# Nanobody design against a DUF3806 domain-containing protein from Agarivorans

The site on this DUF3806 domain-containing protein from Agarivorans is a mostly helical surface where aromatic and aliphatic side chains lie among charges and hydroxyl groups. A binder has to cover the nonpolar patches without stripping polar groups of water and leaving them unpaired. All effects on binding described here, like the structures behind them, are computed and have not been measured.

Target sequence: MDAKEFTELMQNSAKDAVLFAKEEYQIELDFSLNSIADIDKIIAQLSIQALDDKALFTYSFLLGSYLGEVYIQSYNGHWLYEEETEDEPPQTFVVDGDKTFAFPSKIYHSLVGTEEHSINEYFEKIAEQTSVQ

Starting nanobody (VHH): QVQLAESGGGLVQPGGSLRLSCSASGGDSTIYIMGWYRQAPGKQRELVASIYIAFTRKTNYADSVKGRFTISRDNVEKRVYLEMNNLKPEDTAVYYCNADTPLRDYWGQGTQVTVSS

Predicted starting complex, target first:
Amino acid sequence: MDAKEFTELMQNSAKDAVLFAKEEYQIELDFSLNSIADIDKIIAQLSIQALDDKALFTYSFLLGSYLGEVYIQSYNGHWLYEEETEDEPPQTFVVDGDKTFAFPSKIYHSLVGTEEHSINEYFEKIAEQTSVQ
Amino acid sequence: QVQLAESGGGLVQPGGSLRLSCSASGGDSTIYIMGWYRQAPGKQRELVASIYIAFTRKTNYADSVKGRFTISRDNVEKRVYLEMNNLKPEDTAVYYCNADTPLRDYWGQGTQVTVSS
Repeated sequence: MDAKEFTELMQNSAKDAVLFAKEEYQIELDFSLNSIADIDKIIAQLSIQALDDKALFTYSFLLGSYLGEVYIQSYNGHWLYEEETEDEPPQTFVVDGDKTFAFPSKIYHSLVGTEEHSINEYFEKIAEQTSVQ
Repeated sequence: QVQLAESGGGLVQPGGSLRLSCSASGGDSTIYIMGWYRQAPGKQRELVASIYIAFTRKTNYADSVKGRFTISRDNVEKRVYLEMNNLKPEDTAVYYCNADTPLRDYWGQGTQVTVSS
């Protein structure tokens, strides 16, 4: 999959997240930094459910694509897909200069309860680091 | 709405081969996974094979078809294939194409596969 196709896939997935939040939780996502707190609300609701691997994959990329689009619209950057290597699985990143963000992975760990900080706290840290530029 | 079009079913002798095809069109939701399920009379629908369309190329197979069936996808289009080799009478079923999106699952109308001497 080339870079243009991957970017379109991630952008379309982020639009699906807006529809999902509205239909399932009556939450209006608007791609603003302020909306990131609403992602934590959605994660809390999903975490109540018994999520199998298919659901974890789906929600990780659904919500992770949204986070990446919020980042790109608020700051800068682009989507990067890294193919599988002998030592690593395929990965999805937002790249902004020297910064690399694995938003789908961040969502995954939040859903399974292995993440110490909320998504909103994570974005607050990003804002502190980006404003130093 | 996503629409699924299946083809390639039919009647074949034991040990024979068939190739099923499914194409996805329409809809405004991202398809993450496509696959094939089958249902024999009086039995529950069961997974045969699935393939990730987005983000990875991982495949899954039911134990009963490993080594005989191969799922693959078109690199450019939302289309998947099921190559079925060394077919057995127990493979007789209606085979359904499935597409998974974040909002809902989509199903084809099904194609009959009959393995009989």

Numbering is sequential along each chain and follows no antibody scheme. Mutations are always in the binder, and each design is built on, and compared with, the best design so far.

Design 1. D28K leaves predicted binding about the same. This CDR1 position only grazes target D16, as aspartate or as lysine, so it is probably too peripheral for a charge reversal to matter. The starting design is kept.

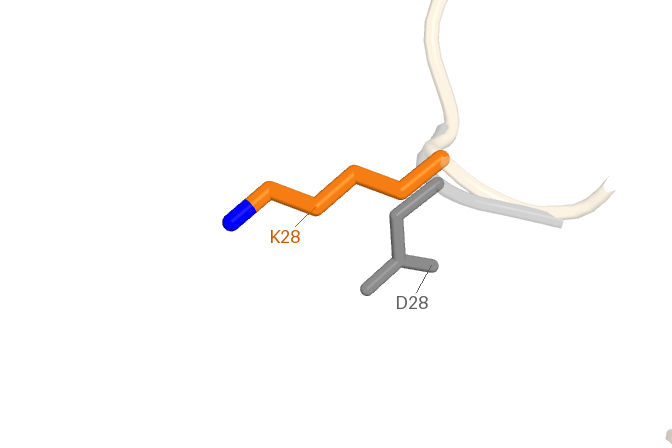
D28K, with the old side chain in gray and the new in orange; target residues, blue in the close-ups, are too distant to be drawn here. In every panel, a dashed line is a polar contact in that particular model; the text goes by what most predictions agree on, which may be fewer bonds.

Design 2. T30V is predicted to boost binding. In CDR1, threonine hydrogen-bonds to target D16 through both side chain and backbone. Valine keeps the backbone bond and packs against target L9, N12 and S13, which suggests that a methyl group is worth more here than a hydroxyl. T30V is carried forward.

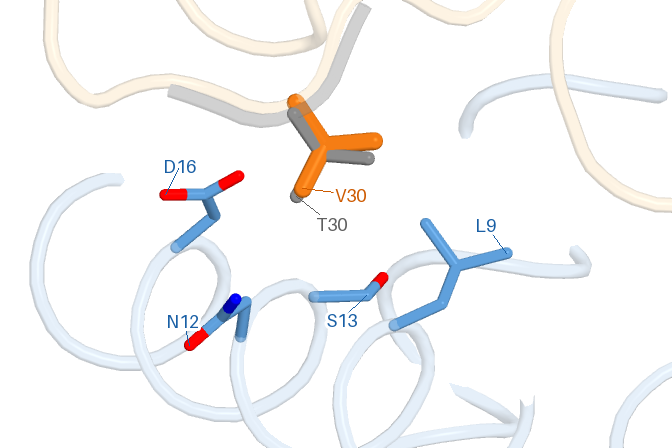
T30V beside target L9, N12, S13 and D16.

Design 3. S29L comes out far ahead in the prediction. Serine in CDR1 lightly touches target D16, and leucine brushes L19 as well. Extra nonpolar cover may help, but such faint contacts do not explain the size of the gain. The best design so far is now S29L/T30V.

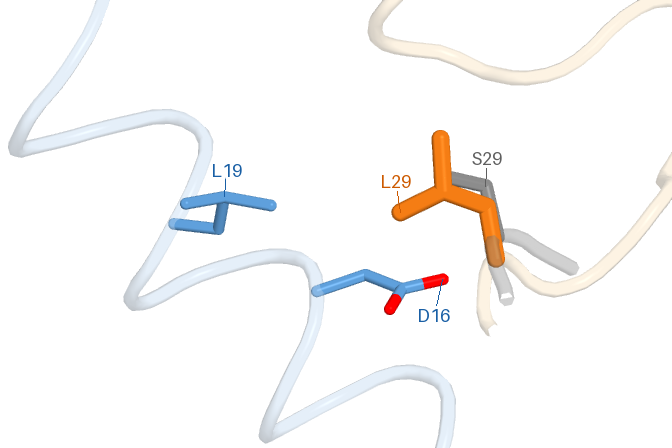
S29L near target D16 and L19.

Design 4. With V30K, predicted binding is greatly reduced. The complex has no reliable modelled arrangement, so the new contacts are unknown. A long, charged lysine plausibly cannot fit where valine sits against target L9, N12 and S13. V30 stays.

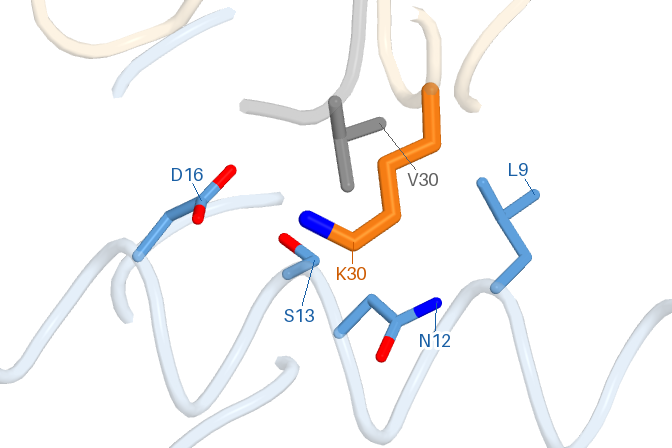
V30K laid onto the earlier design's pose, with target L9, N12, S13 and D16.

Design 5. The predicted effect of Y52F/F55G is strongly negative. In CDR2, position 52 still rests on target F57. Glycine at 55 makes a backbone hydrogen bond to target Y81 but gives up the ring's contacts with L9, M10, F57 and F61. Binder Y32 also trades its hydrogen bond to the target L62 backbone for packing on that residue. Uncovering the hydrophobic cluster is the likeliest cost, though neither mutation is tested alone. Both are dropped.

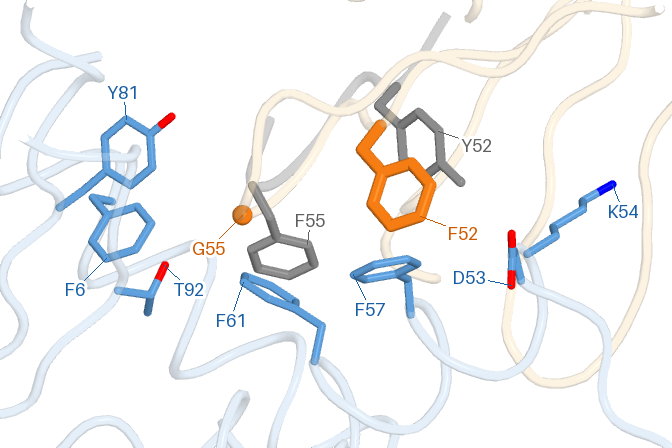
Y52F/F55G among target residues including F6, F57, F61 and Y81.

Design 6. V30I/Y32N falls far behind in the prediction. Beforehand, Y32 in CDR1 packs against target T58 and F61 and hydrogen-bonds to S13 and the L62 backbone. The mutant docks differently, with I30 against target F6, F61 and Y81, and N32 against F57 and F61. Asparagine may be too short to replace tyrosine, but the extra bulk at 30 could also contribute. Neither is kept.

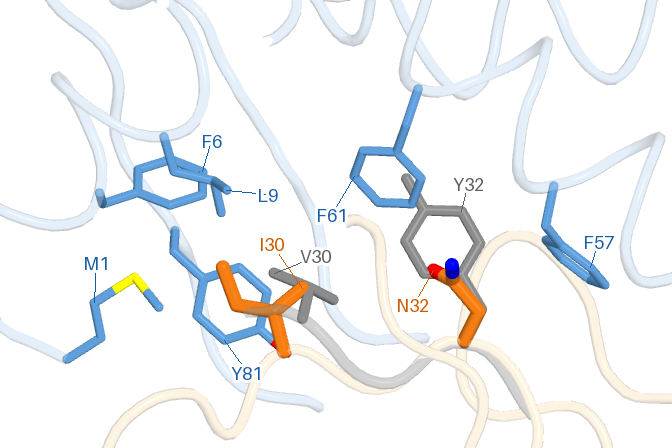
V30I/Y32N with the old binder laid onto the new pose, near target F6, F57, F61 and Y81.

Design 7. Predicted binding is essentially unchanged by R57K. The CDR2 arginine has no lasting target contact, whereas lysine forms a salt bridge with target E83. That ion pair may only repay the cost of displacing water. The binder keeps R57.

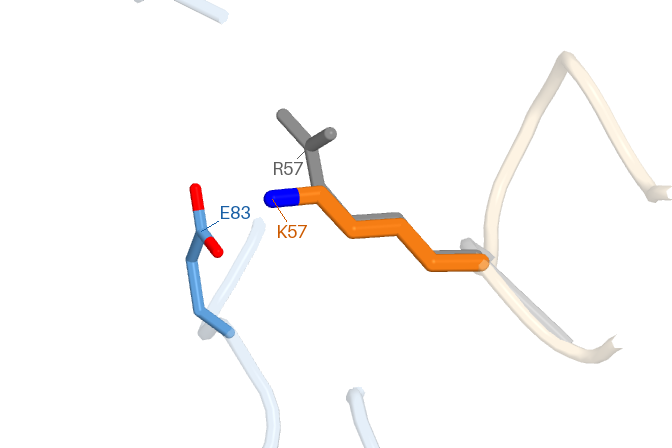
R57K with target E83.

Design 8. L29R is predicted to diminish binding sharply. Arginine replaces leucine's light contacts at target D16 and L19 with a salt bridge to E23. Meanwhile, binder L103 loses target L19 and gains E23, and binder Y32 loses its bond to the L62 backbone. The new pairing seems to unsettle its surroundings, and L29 is retained.

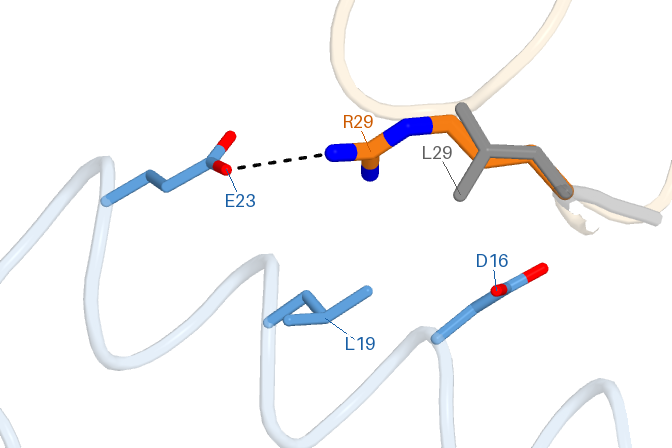
L29R with target D16, L19 and E23.

Design 9. P102L has a large negative predicted effect. Proline in CDR3 sits on target T58 and L62, while leucine lies against Y59 and L62. Binder V30 shifts its packing from target S13 to D16, and Y32 loses its bond to the L62 backbone, although binder R57 gains a salt bridge to E83. Proline's compact, rigid ring may help seat the neighbouring loops. P102 stays.

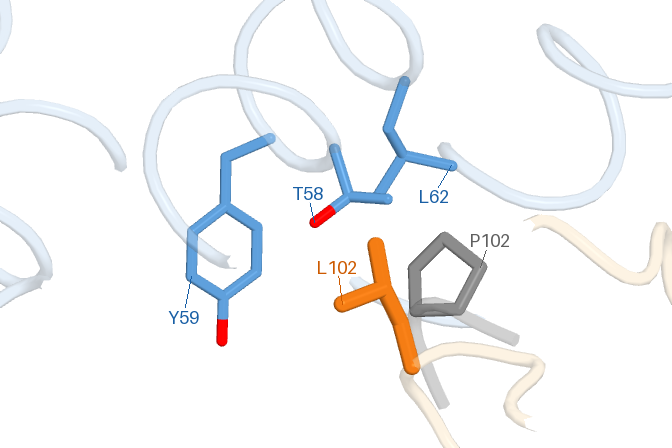
P102L against target T58, Y59 and L62.

Design 10. R104Y comes out behind in the prediction. The CDR3 arginine's salt bridge to target E23 disappears, and tyrosine finds no stable partner. New packing by binder L29 on target D16 and by L103 on E23 apparently fails to compensate, and the mutation is discarded.

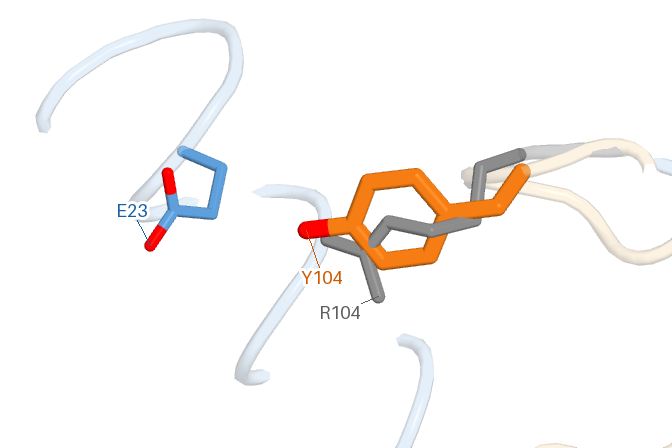
R104Y near target E23.

Design 11. For V30I/Y32F, predicted binding is much reduced, and no dependable pose emerges. Phenylalanine lacks the hydroxyl that lets tyrosine bond to target S13 and the L62 backbone, while isoleucine may crowd valine's spot by L9 and N12. Design 6 also contains V30I, so the two explanations cannot be separated. The pair is set aside.

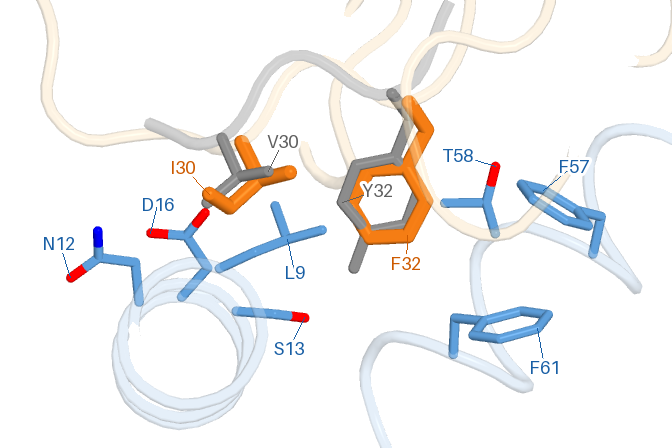
V30I/Y32F with target residues including L9, S13, D16, T58 and F61.

Design 12. Y52V/R104P is predicted to diminish binding greatly. The binder cannot be placed with confidence. The mutations remove both the ring that lies on target F57 and the charge that pairs with E23, and proline may also distort CDR3. Neither is carried forward.

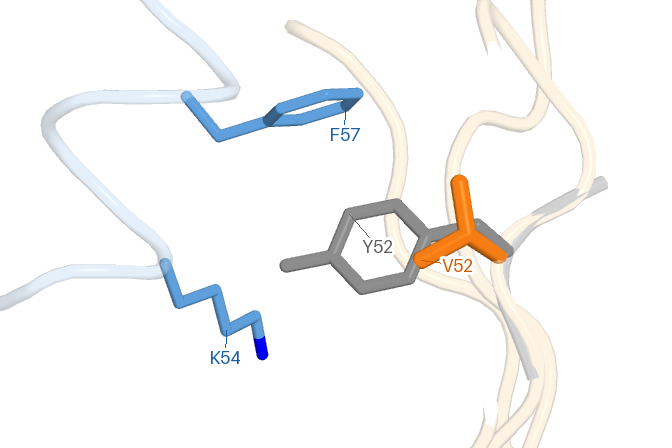
Y52V laid onto the earlier design's pose, with target K54 and F57.

Design 13. The prediction puts Y52L/L103T far behind. Binder Y52 packs against target F57, and L103 against L19 and F20, but the mutant adopts another pose, where L52 meets target Y108 and T103 just reaches L9. Weakening two separate nonpolar contacts may release the original orientation. S29L/T30V remains the best design so far.

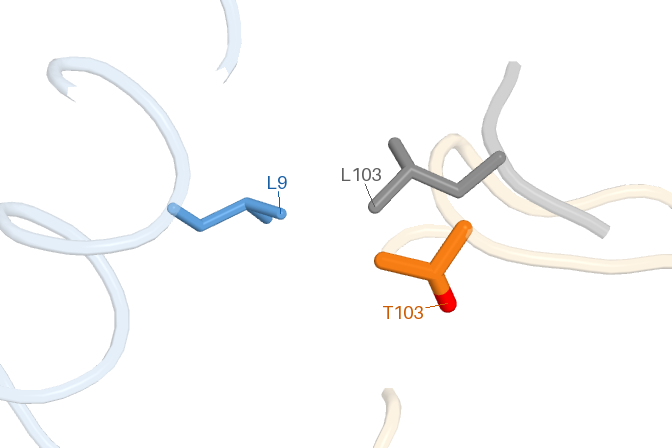
L103T with the old binder laid onto the new pose, near target L9.

Design 14. R104G leaves predicted binding sharply reduced. The salt bridge to target E23 is lost, as is the bond from binder Y32 to the L62 backbone. Binder D100 gains a hydrogen bond to target T58 and D105 a salt bridge to K54, evidently not enough. Tyrosine at 104 also loses E23 but costs less, so glycine's flexibility may add a penalty. R104 is kept.

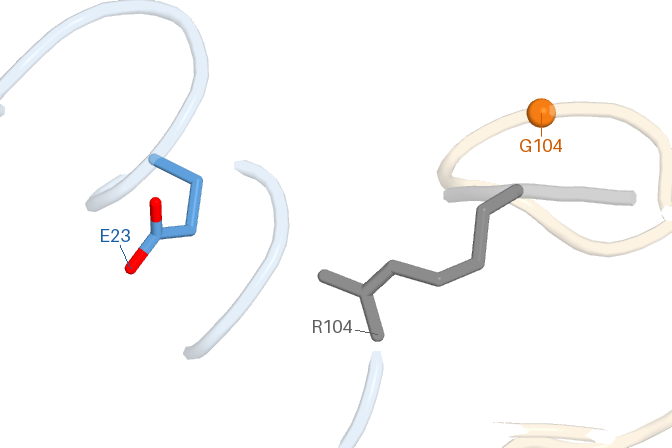
R104G near target E23.

Design 15. The predicted effect of L29W/Y32N is heavily negative, with no trustworthy pose to inspect. Tryptophan may be too large beside target D16 and L19, and asparagine cannot supply tyrosine's ring against T58 and F61. Either could be responsible, and both are dropped.

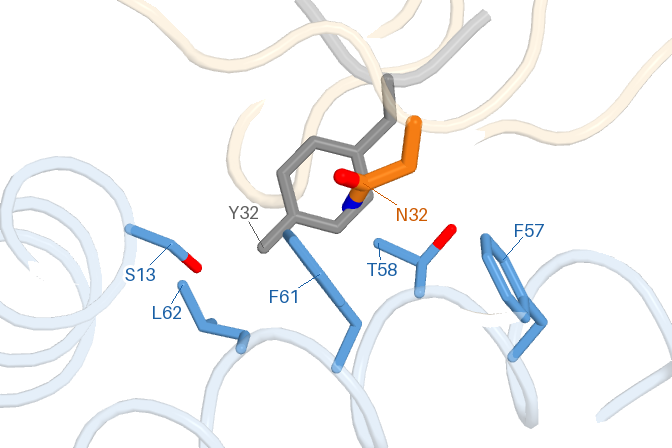
Y32N with target S13, F57, T58, F61 and L62.

Design 16. With A54V/D100Y, predicted binding is improved. Valine in CDR2 contacts target L9, as alanine does. In CDR3, tyrosine gives up aspartate's salt bridge to target K54 but still lies against that residue, and adds packing and a hydrogen bond with T58. Binder F55 also gains target F6, and P102 gains Y59. Broader packing plausibly outweighs the lost ion pair, though the credit cannot be divided between the mutations. Both are carried forward.

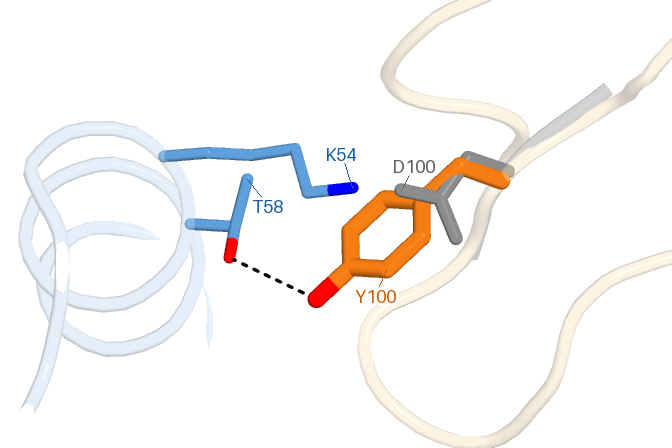
D100Y with target K54 and T58.

Design 17. L103I comes out about level in the prediction. Both isomers pack against target D16, L19 and F20, suggesting that this patch tolerates either branching pattern. A salt bridge from binder R57 to target E83 appears without evident benefit. L103 stays.

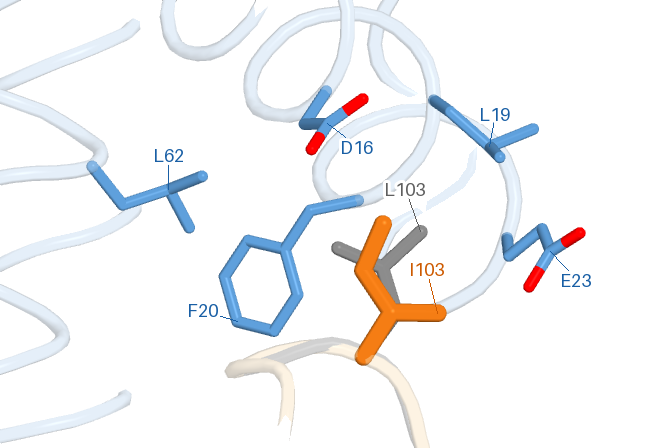
L103I with target D16, L19, F20, E23 and L62.

The best design overall is design 16, S29L/T30V/A54V/D100Y. It comes out far ahead of the starting nanobody in the prediction, and its interface is modelled with confidence.

Final sequence: QVQLAESGGGLVQPGGSLRLSCSASGGDLVIYIMGWYRQAPGKQRELVASIYIVFTRKTNYADSVKGRFTISRDNVEKRVYLEMNNLKPEDTAVYYCNAYTPLRDYWGQGTQVTVSS

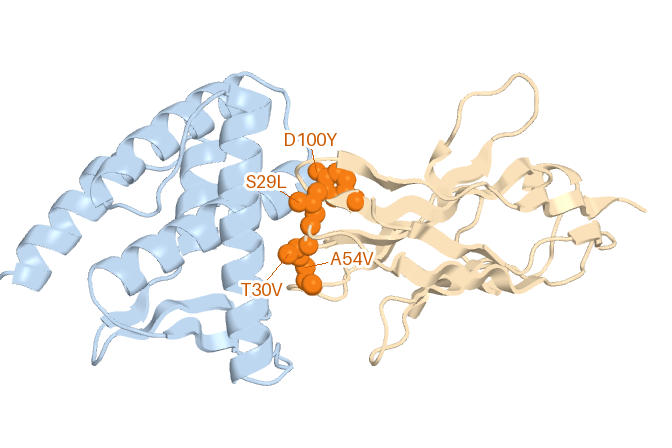
The final complex, with the target in pale blue, the binder in pale orange and the side chains that differ from the start as orange spheres.

For this target, the predictions favor broad nonpolar packing held in place by a few polar contacts. In CDR1, that means leucine at 29, a compact valine at 30 whose backbone bonds to target D16, and probably tyrosine at 32, linking target S13 and the L62 backbone. In CDR2, binder F55 covers the target's F6, L9, M10, F57 and F61 cluster, flanked by an aromatic at 52 and a small nonpolar residue at 54. In CDR3, the favored set is tyrosine at 100 against target K54 and T58, proline at 102, leucine or isoleucine at 103 over target L19 and F20, and arginine at 104 for E23. The evidence for binder positions 32, 52, 54, 55 and 100 comes only from paired mutations.

The predictions disfavor long, positively charged side chains at 29 or 30, replacing P102 or R104, and combinations that strip the interface of its aromatic rings. They also give little reason to add salt bridges for their own sake: the one from position 57 brings no predicted gain, and the one from 29 accompanies a large predicted loss.